Sequence changes in a minibinder against NADH-quinone oxidoreductase subunit E

The target was bacterial NADH-quinone oxidoreductase subunit E.

Target sequence: MSADVRALEPQAKEILARYDQKKAAMLPLLHLVQERFGLISPEAERWVGEQTGVAVSHVHEVVTFYTMYRTKAIGRCHIQVCTNLPCVLRGAESALAYLKERLGIDVGETTPDGQFTLSSVECLCACEIAPMAQVNDRYVGPLDRSAIDRVLEEGGHVA

Starting binder sequence: NRRERDRRFARRLRREFRILFENFEDFLRSPRLSEADERLQIRSFDRELRRELHSIADFLRNR

The two are predicted to dock like this:
């Protein structure tokens, strides 16, 4: 286990003290790791398992189930296009195709300069602005070409 | 075939709902949570529950 993950142990102790069972603190611990390091590494999964008393395989099951966790580094601007059925009916596939063309990457990939990551996600109840995406912390829609162009222009300047 | 697809979907659904509800039940048994912990747990539950419901609807439409 790397020294980086161990640096979180004081904060982990505080989190664990708030929960009656250590295993109940799994989501807060995973968020702590992701906020600090940007992703959940296999080493971090093992560390969370140690902190909670839960097998590493179960930690991995949780990490892969909850869509908010990342196991790979992502670009500074993360574009998550909704591909649930209502969004598809309103043109999410065309919006996604245009993003792939403009960025030169496929879904799940990051541009070579580390600036953009493109993902698809199921709808988070913003269907009235479909086709839509979450761009870092904000929702953007409807995603016509001009809206996408603006997202890429603004995202090109995210530090 | 359709029967195999149905069985695979049912197994996946049972596993995923088990994960979701077990984590939420563990949260509910924890009386000393901060407001931030509560927001995290509720937001996480809501996000994944909605995803599961959309997955079920999609499966039924394409069955």
């Amino acid at each position: 286990m790397s020294a980086d993950v161990r640096a979180l142990e004081p904060q982990a102790k505080e989190i664990l003290a708030r929960y009656d069972q250590k295993k109940a603190a799994m989501l807060p611990l995973l968020h702590l790791v992701q906020e600090r390091f940007g992703l959940i590494s296999p080493e971090a999964e093992r560390w969370v398992g140690e902190q909670t008393g839960v097998a590493v395989s179960h930690v991995h099951e949780v990490v892969t189930f909850y869509t908010m966790y990342r196991t790979k580094a992502i670009g500074r601007c993360h574009i998550q296009v909704c591909t649930n059925l209502p969004c598809v009916l309103r043109g999410a596939e065309s919006a996604l195709a245009y993003l792939k063309e403009r960025l030169g990457i496929d879904v799940g990939e990051t541009t070579p300069d580390g600036q953009f990551t493109l993902s698809s996600v199921e709808c988070l109840c913003a269907c009235e602005i479909a086709p839509m995406a979450q761009v870092n912390d904000r929702y953007v829609g409807p995603l016509d070409r001009s809206a996408i162009d603006r997202v890429l222009e603004e995202g090109g300047h995210v530090a | 075939n359709r029967r195999e697809r149905d069985r695979r979907f049912a197994r996946r659904l049972r596993r995923e709902f088990r994960i979701l509800f077990e984590n939420f039940e563990d949260f509910l048994r924890s009386p000393r949570l901060s407001e931030a912990d509560e927001r995290l747990q509720i937001r996480s539950f809501d996000r994944e529950l909605r995803r599961e419901l959309h997955s079920i609807a999609d499966f039924l439409r394409n069955r």

All structures and effects on binding were computed, not measured, and reflect a prediction model's assessment of the interface.

1. The starting binder served as the first template, and a mutant carrying D37E and R50Q ranked about level with it. In the binder's second helix, glutamate 37 kept the aspartate's salt bridge to target R18 and contact with target Y19, while glutamine 50 lay against target C125 as arginine had. Neither change was kept.

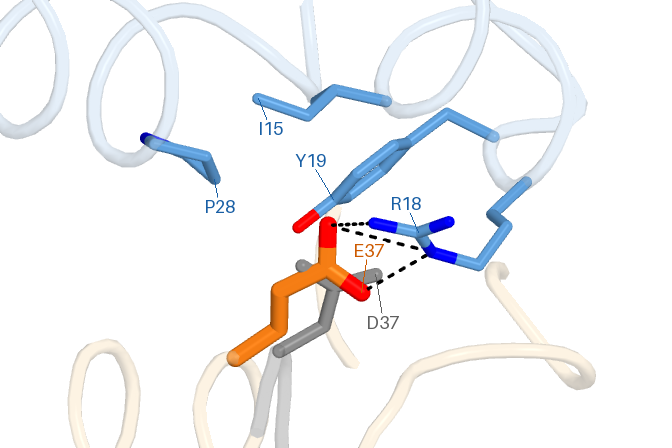
D37E is shown beside target I15, R18, Y19 and P28, with the old side chain gray, the new one orange and target residues blue. The close-ups each come from a single predicted structure, whose polar contacts are dashed; the discussion ignores those that don't recur across predictions.

2. Q41H, in the second helix, gave a better predicted binder. Histidine preserved the glutamine's hydrogen bond to target Y19 and added packing against target L27 and P28. Its flat, polar ring probably suited a site where a hydroxyl lay beside nonpolar side chains. This mutant became the template.

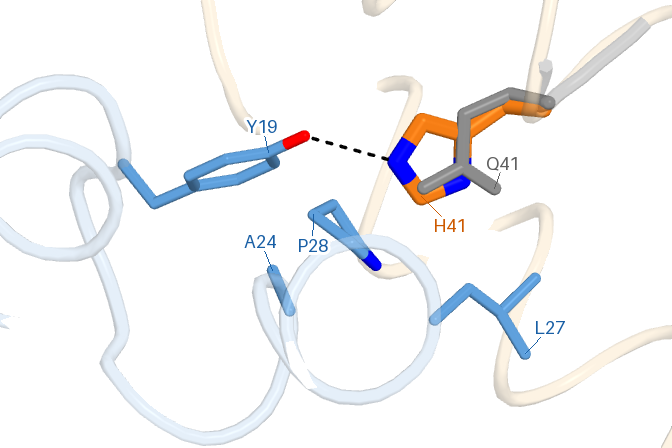
Q41H is shown with target Y19, A24, L27 and P28.

3. With N23Y and D37E, the binder was predicted to bind more tightly. In the first helix, asparagine 23 had only grazed target V62 and Y66, whereas tyrosine rested on target M26 and V62 and hydrogen-bonded to H58. Binder E37 retained the salt bridge to target R18 and also packed against it. Both side chains may have profited from longer reach, and both were carried forward.

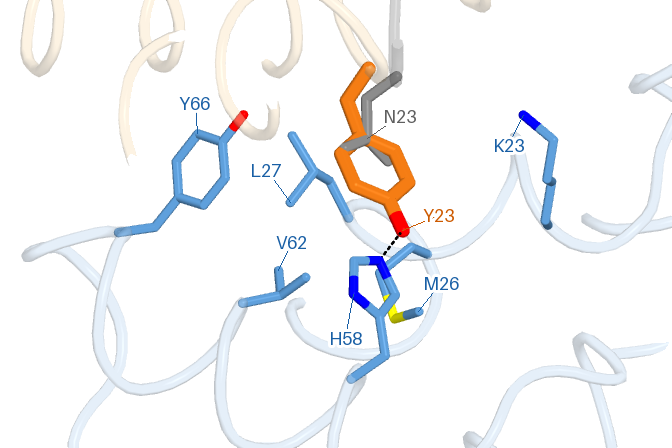
N23Y is shown among target K23, M26, L27, H58, V62 and Y66.

4. The loop change P31K ranked far lower and was discarded. Proline had made no stable contact with the target, yet the mutant could not be placed reliably. Lost contacts did not explain this; the rigid proline may have shaped the turn between the binder's helices.

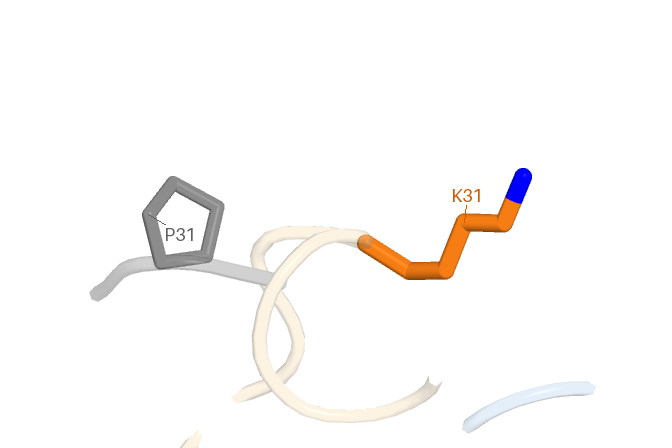
P31K is overlaid on the template's pose, with no target residue near enough to draw.

5. R32N, also in the loop, left the ranking essentially unchanged. Arginine and asparagine alike only brushed target R18, suggesting that this side chain contributed little. The template was retained.

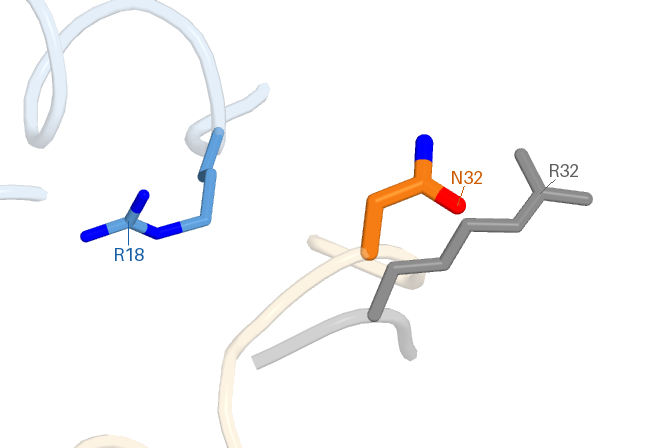
R32N is shown beside target R18.

6. The R15E and R51Y mutant was expected to be a weaker binder and was set aside. In the first helix, R15 had formed a salt bridge with target E61, and glutamate put a like charge there instead. In the second, tyrosine 51 traded the arginine's hydrogen bond to the backbone of target F65 for one to that of E122. Either repulsion or this exchange could have been responsible.

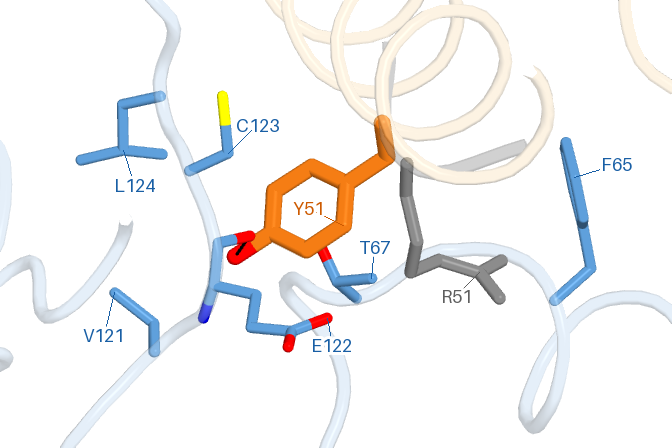
R51Y is shown with target F65, T67, E122 and neighbouring residues.

7. Together, H41L, R50K, E52R and H54Q made a much poorer predicted binder, which was rejected. Its position on the target was uncertain. In the template's second helix, H41 had engaged target Y19, L27 and P28, R50 had met target C123 and C125, E52 had skimmed target F65, and H54 had touched target E122. Leucine could not supply the hydrogen bond to Y19, one possible cause among several.

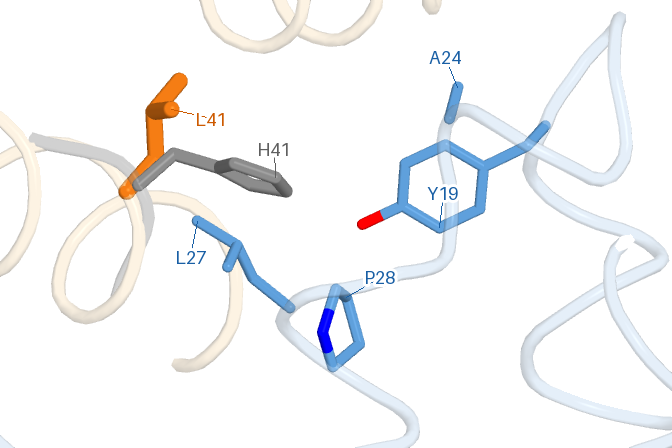
H41L is overlaid on the template's pose near target Y19, A24, L27 and P28.

8. L33K, L40Y, E48D and R51H lowered the ranking sharply and were dropped. No dependable binding arrangement emerged. Binder L33 in the loop had covered target R18 and Y19, and L40 in the second helix had nestled among target L27, P28, H31 and M68. Further along, binder E48 and R51 had hydrogen-bonded to target T67 and the F65 backbone, respectively. Added charge or bulk may have spoiled the packing, and shorter side chains the hydrogen bonds.

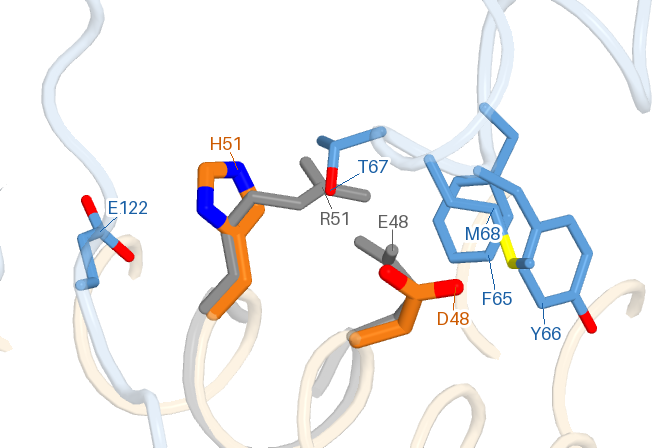
E48D and R51H are overlaid on the template's pose beside target F65, Y66, T67, M68 and E122.

9. A mutant combining L20N, D26L, R32N and E52I ranked higher. In the first helix, N20 kept the leucine's contact with target F65 but not Y66, and L26 gave up a salt bridge to target K23 to lie along Q21, K23 and A24. Binder N32 stayed peripheral, while I52 in the second helix settled against target F65, which glutamate had scarcely reached. Binder S30 also gained a hydrogen bond to the target D20 backbone. Added nonpolar packing plausibly helped, although no single change could be credited. All four entered the template.

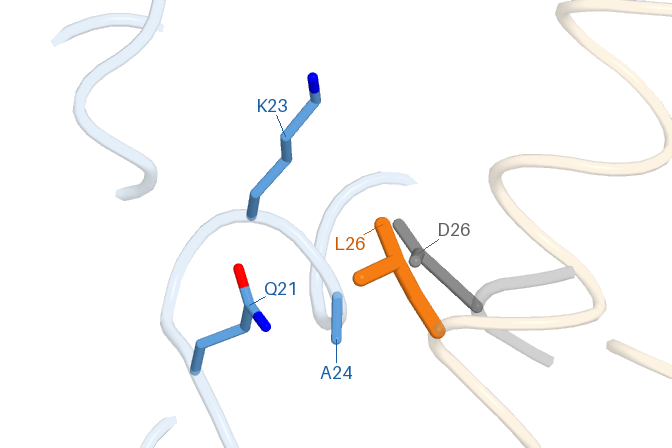
D26L is shown with target Q21, K23 and A24.

10. Binding was predicted to be much weaker with L33F, R47L, D58N and R61K, so the template stood. In the loop, phenylalanine kept the leucine's contact with target Y19 but lost R18. In the second helix, L47 could not reproduce the arginine's hydrogen bond to target T67, K61 largely withdrew from target L85, and position 58 remained without a steady partner. These losses may have added up.

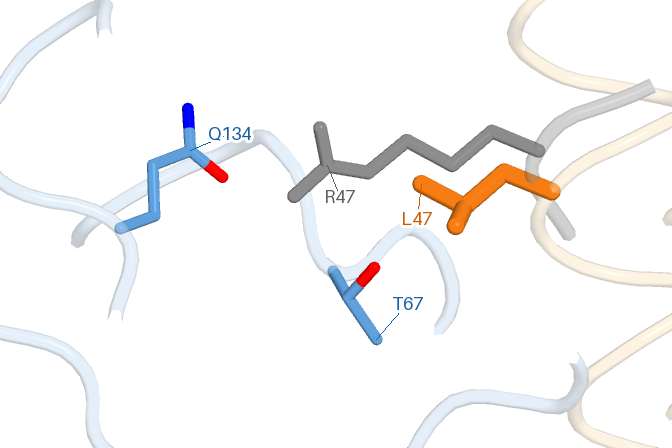
R47L is shown with target T67 and Q134.

11. I19E with L40V produced a far poorer predicted binder and was not pursued. In the first helix, I19 had lain against target E61, F65 and Y66. Glutamate still touched F65 and gained a backbone hydrogen bond with Y66, but brought negative charge close to E61, whose salt bridge with binder R18 disappeared. The shorter V40 no longer reached target M68. Repulsion and reduced packing were both plausible causes.

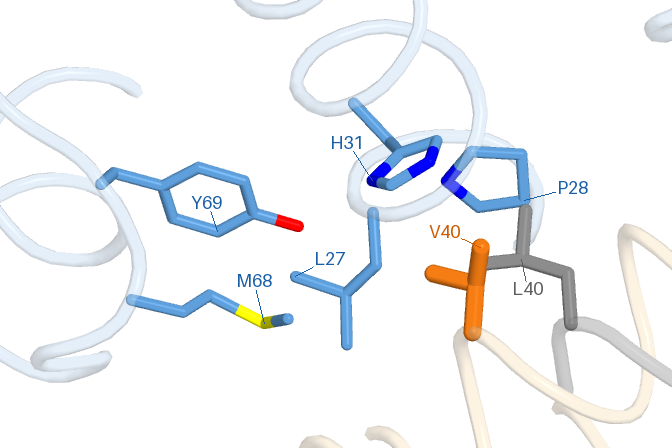
L40V is shown among target L27, P28, H31, M68 and Y69.

12. The second-helix pair E48R and R61Y ranked far below the template and was discarded. Glutamate 48 had hydrogen-bonded to the side chain and backbone of target T67, whereas arginine engaged only target F65. Nearby, binder R47 and R51 lost their hydrogen bonds to the target, suggesting a disrupted polar network. Binder Y61 also lost the arginine's contact with target L85.

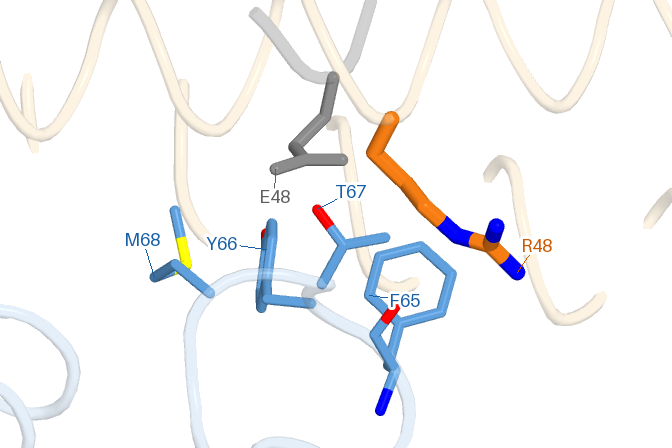
E48R is shown with target F65, Y66, T67 and M68.

13. Carrying E22T, E37V, E48K and R50Y, the binder was expected to be much weaker, and the changes were rejected. It could not be positioned with confidence. Binder R50 had hardly reached target C125, but E22 and E37 had formed salt bridges with target K23 and R18, and E48 had bonded to target T67. Removing these acids probably undermined the charge and hydrogen-bond match.

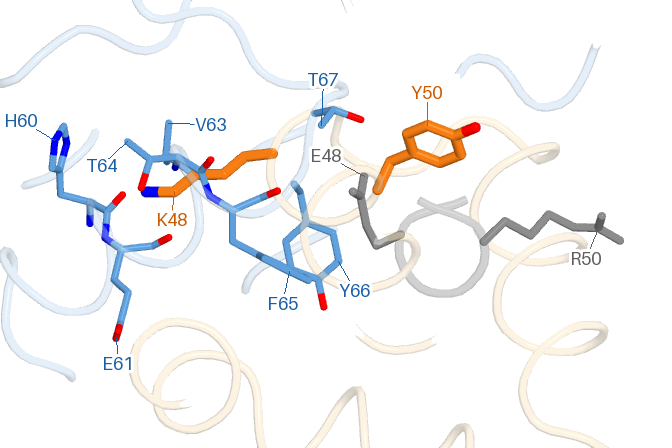
E48K and R50Y are overlaid on the template's pose near target residues including E61, F65, Y66 and T67.

14. R29E and L33I made no appreciable difference to the ranking and were not adopted. At the end of the first helix, glutamate 29 hydrogen-bonded to target Q21, where arginine had only skirted D20. Isoleucine 33 covered target R18 and Y19 as leucine had. Losses elsewhere, including the bond from binder S30 to target D20, may have offset the gains.

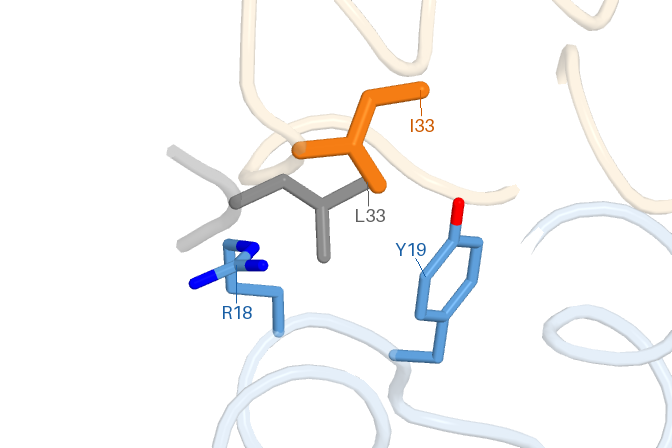
L33I is shown beside target R18 and Y19.

15. The I19F mutant was predicted to bind more weakly, and isoleucine was kept. The ring added target H58 and V62 to the existing contacts with E61, F65 and Y66. However, binder R18 lost its salt bridge to target E61, and binder L26 and I52 lost contact with target Q21 and F65, respectively. The extra bulk seemed to unsettle the surrounding fit.

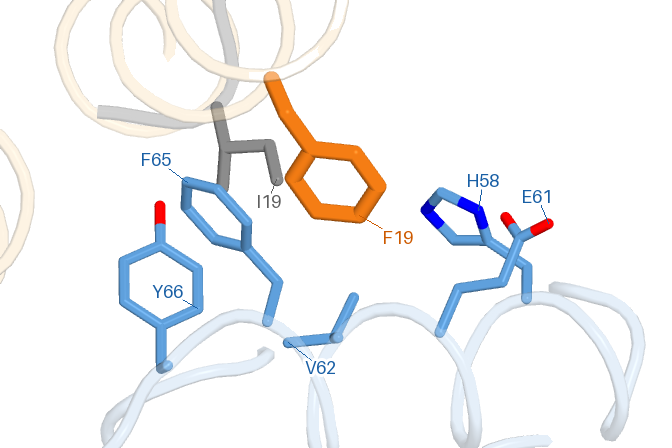
I19F is shown among target H58, E61, V62, F65 and Y66.

16. A36D ranked about the same as the template, which stayed in place. Neither side chain at this second-helix position engaged the target steadily, which probably explained why the charge was tolerated.

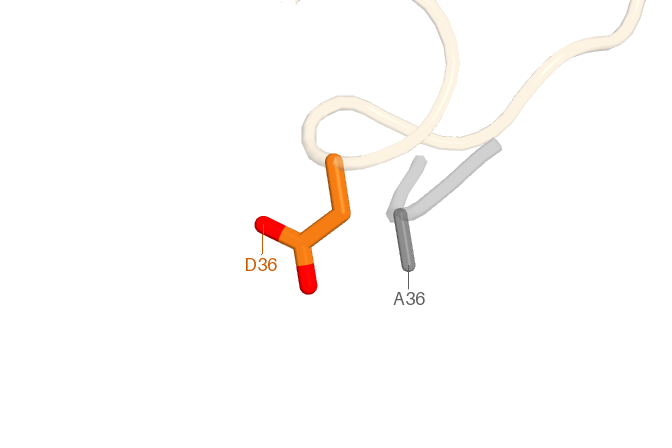
A36D is shown with no target residue near enough to draw.

17. E37A yielded a much poorer predicted binder and was discarded. Glutamate had rested against target R18 and Y19 and formed a salt bridge with R18; with alanine, the binder had no reliable placement. Since aspartate had formed the same bridge earlier, an acid here appeared important, although alanine removed packing surface as well as charge.

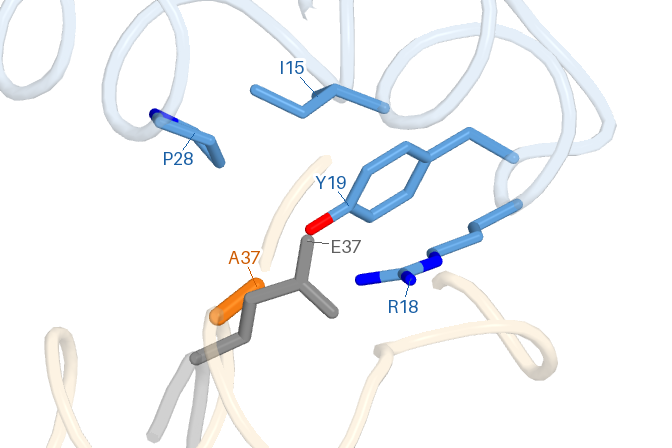
E37A is shown with target I15, R18, Y19 and P28.

18. Y23V and R50Q together ranked lower and were not kept. Valine 23 touched target L27 and Y66, giving up the tyrosine's packing against K23, M26 and V62 and its hydrogen bond to H58. Binder E22 also lost its salt bridge to target K23. Position 50 lost only a glancing contact with target C125, so the larger structural difference lay at 23, though neither change was tested alone.

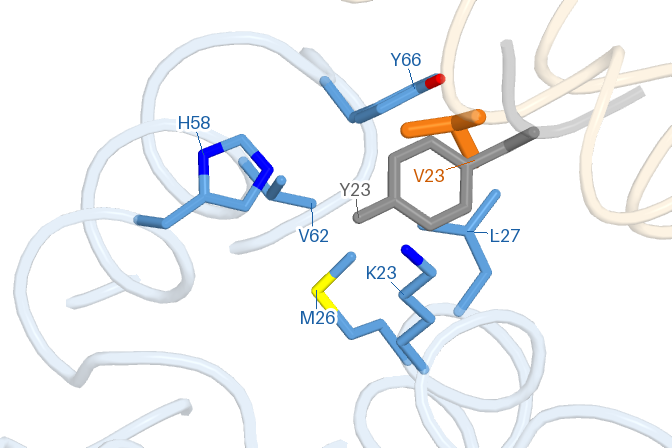
Y23V is shown among target K23, M26, L27, H58, V62 and Y66.

19. The mutant with E22K, E37I, R51A and D58N was predicted to bind far more weakly, leaving the template unchanged. Its binding geometry was unresolved. Binder D58 had lacked a steady partner, but the other changes removed the acids paired with target K23 and R18 and the arginine bonded to the target F65 backbone. The outcome was consistent with E37A, although a lysine facing target K23 or the loss of binder R51 may also have mattered.

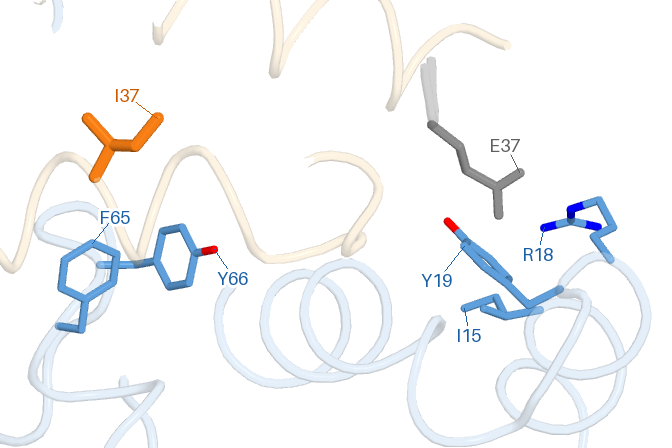
E37I is overlaid on the template's pose with target I15, R18, Y19, F65 and Y66.

The best design overall was mutant 9, which carried L20N, N23Y, D26L, R32N, D37E, Q41H and E52I. It ranked far higher than the starting binder, and its interface was predicted with confidence.

Final binder sequence: NRRERDRRFARRLRREFRINFEYFELFLRSPNLSEAEERLHIRSFDRELRRILHSIADFLRNR

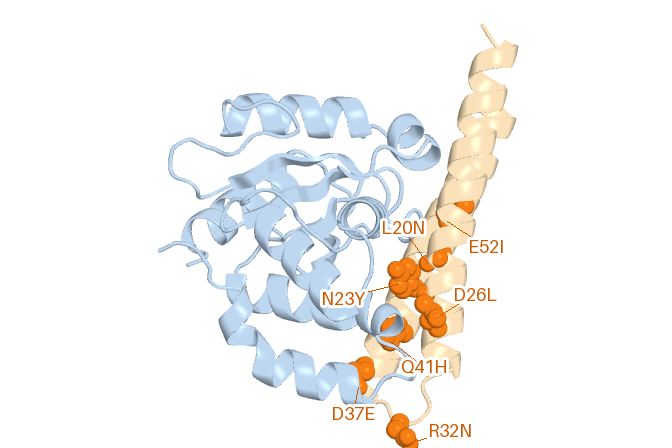
The final complex is shown with the target pale blue, the binder pale orange and side chains that differ from the start as orange spheres.

Against this target, the predictions favored an acid at binder position 37 facing target R18, and histidine at 41 to combine packing with a hydrogen bond to target Y19. They also preferred isoleucine to phenylalanine at 19, against target F65 and Y66, and proline to lysine at 31 in the loop. Single changes supported each of these preferences.

Less directly, combined changes favored tyrosine at binder position 23, reaching target M26, H58 and V62. They also favored aliphatic side chains at 26, 33, 40 and 52, set against the target around A24, Y19, L27 and F65, respectively. The preferred polar partners were binder E48 and R47 for target T67, binder R51 for the target F65 backbone, binder E22 for target K23, and binder R15 and R18 near target E61.

The predictions disfavored removing the acid at binder position 37 or enlarging residue 19 to phenylalanine, despite its wider contact. Mutants that placed an acid beside target E61 or replaced binder L40 or E48 also ranked lower, always in the company of other changes. Peripheral binder positions 29, 32 and 36 tolerated the substitutions tried.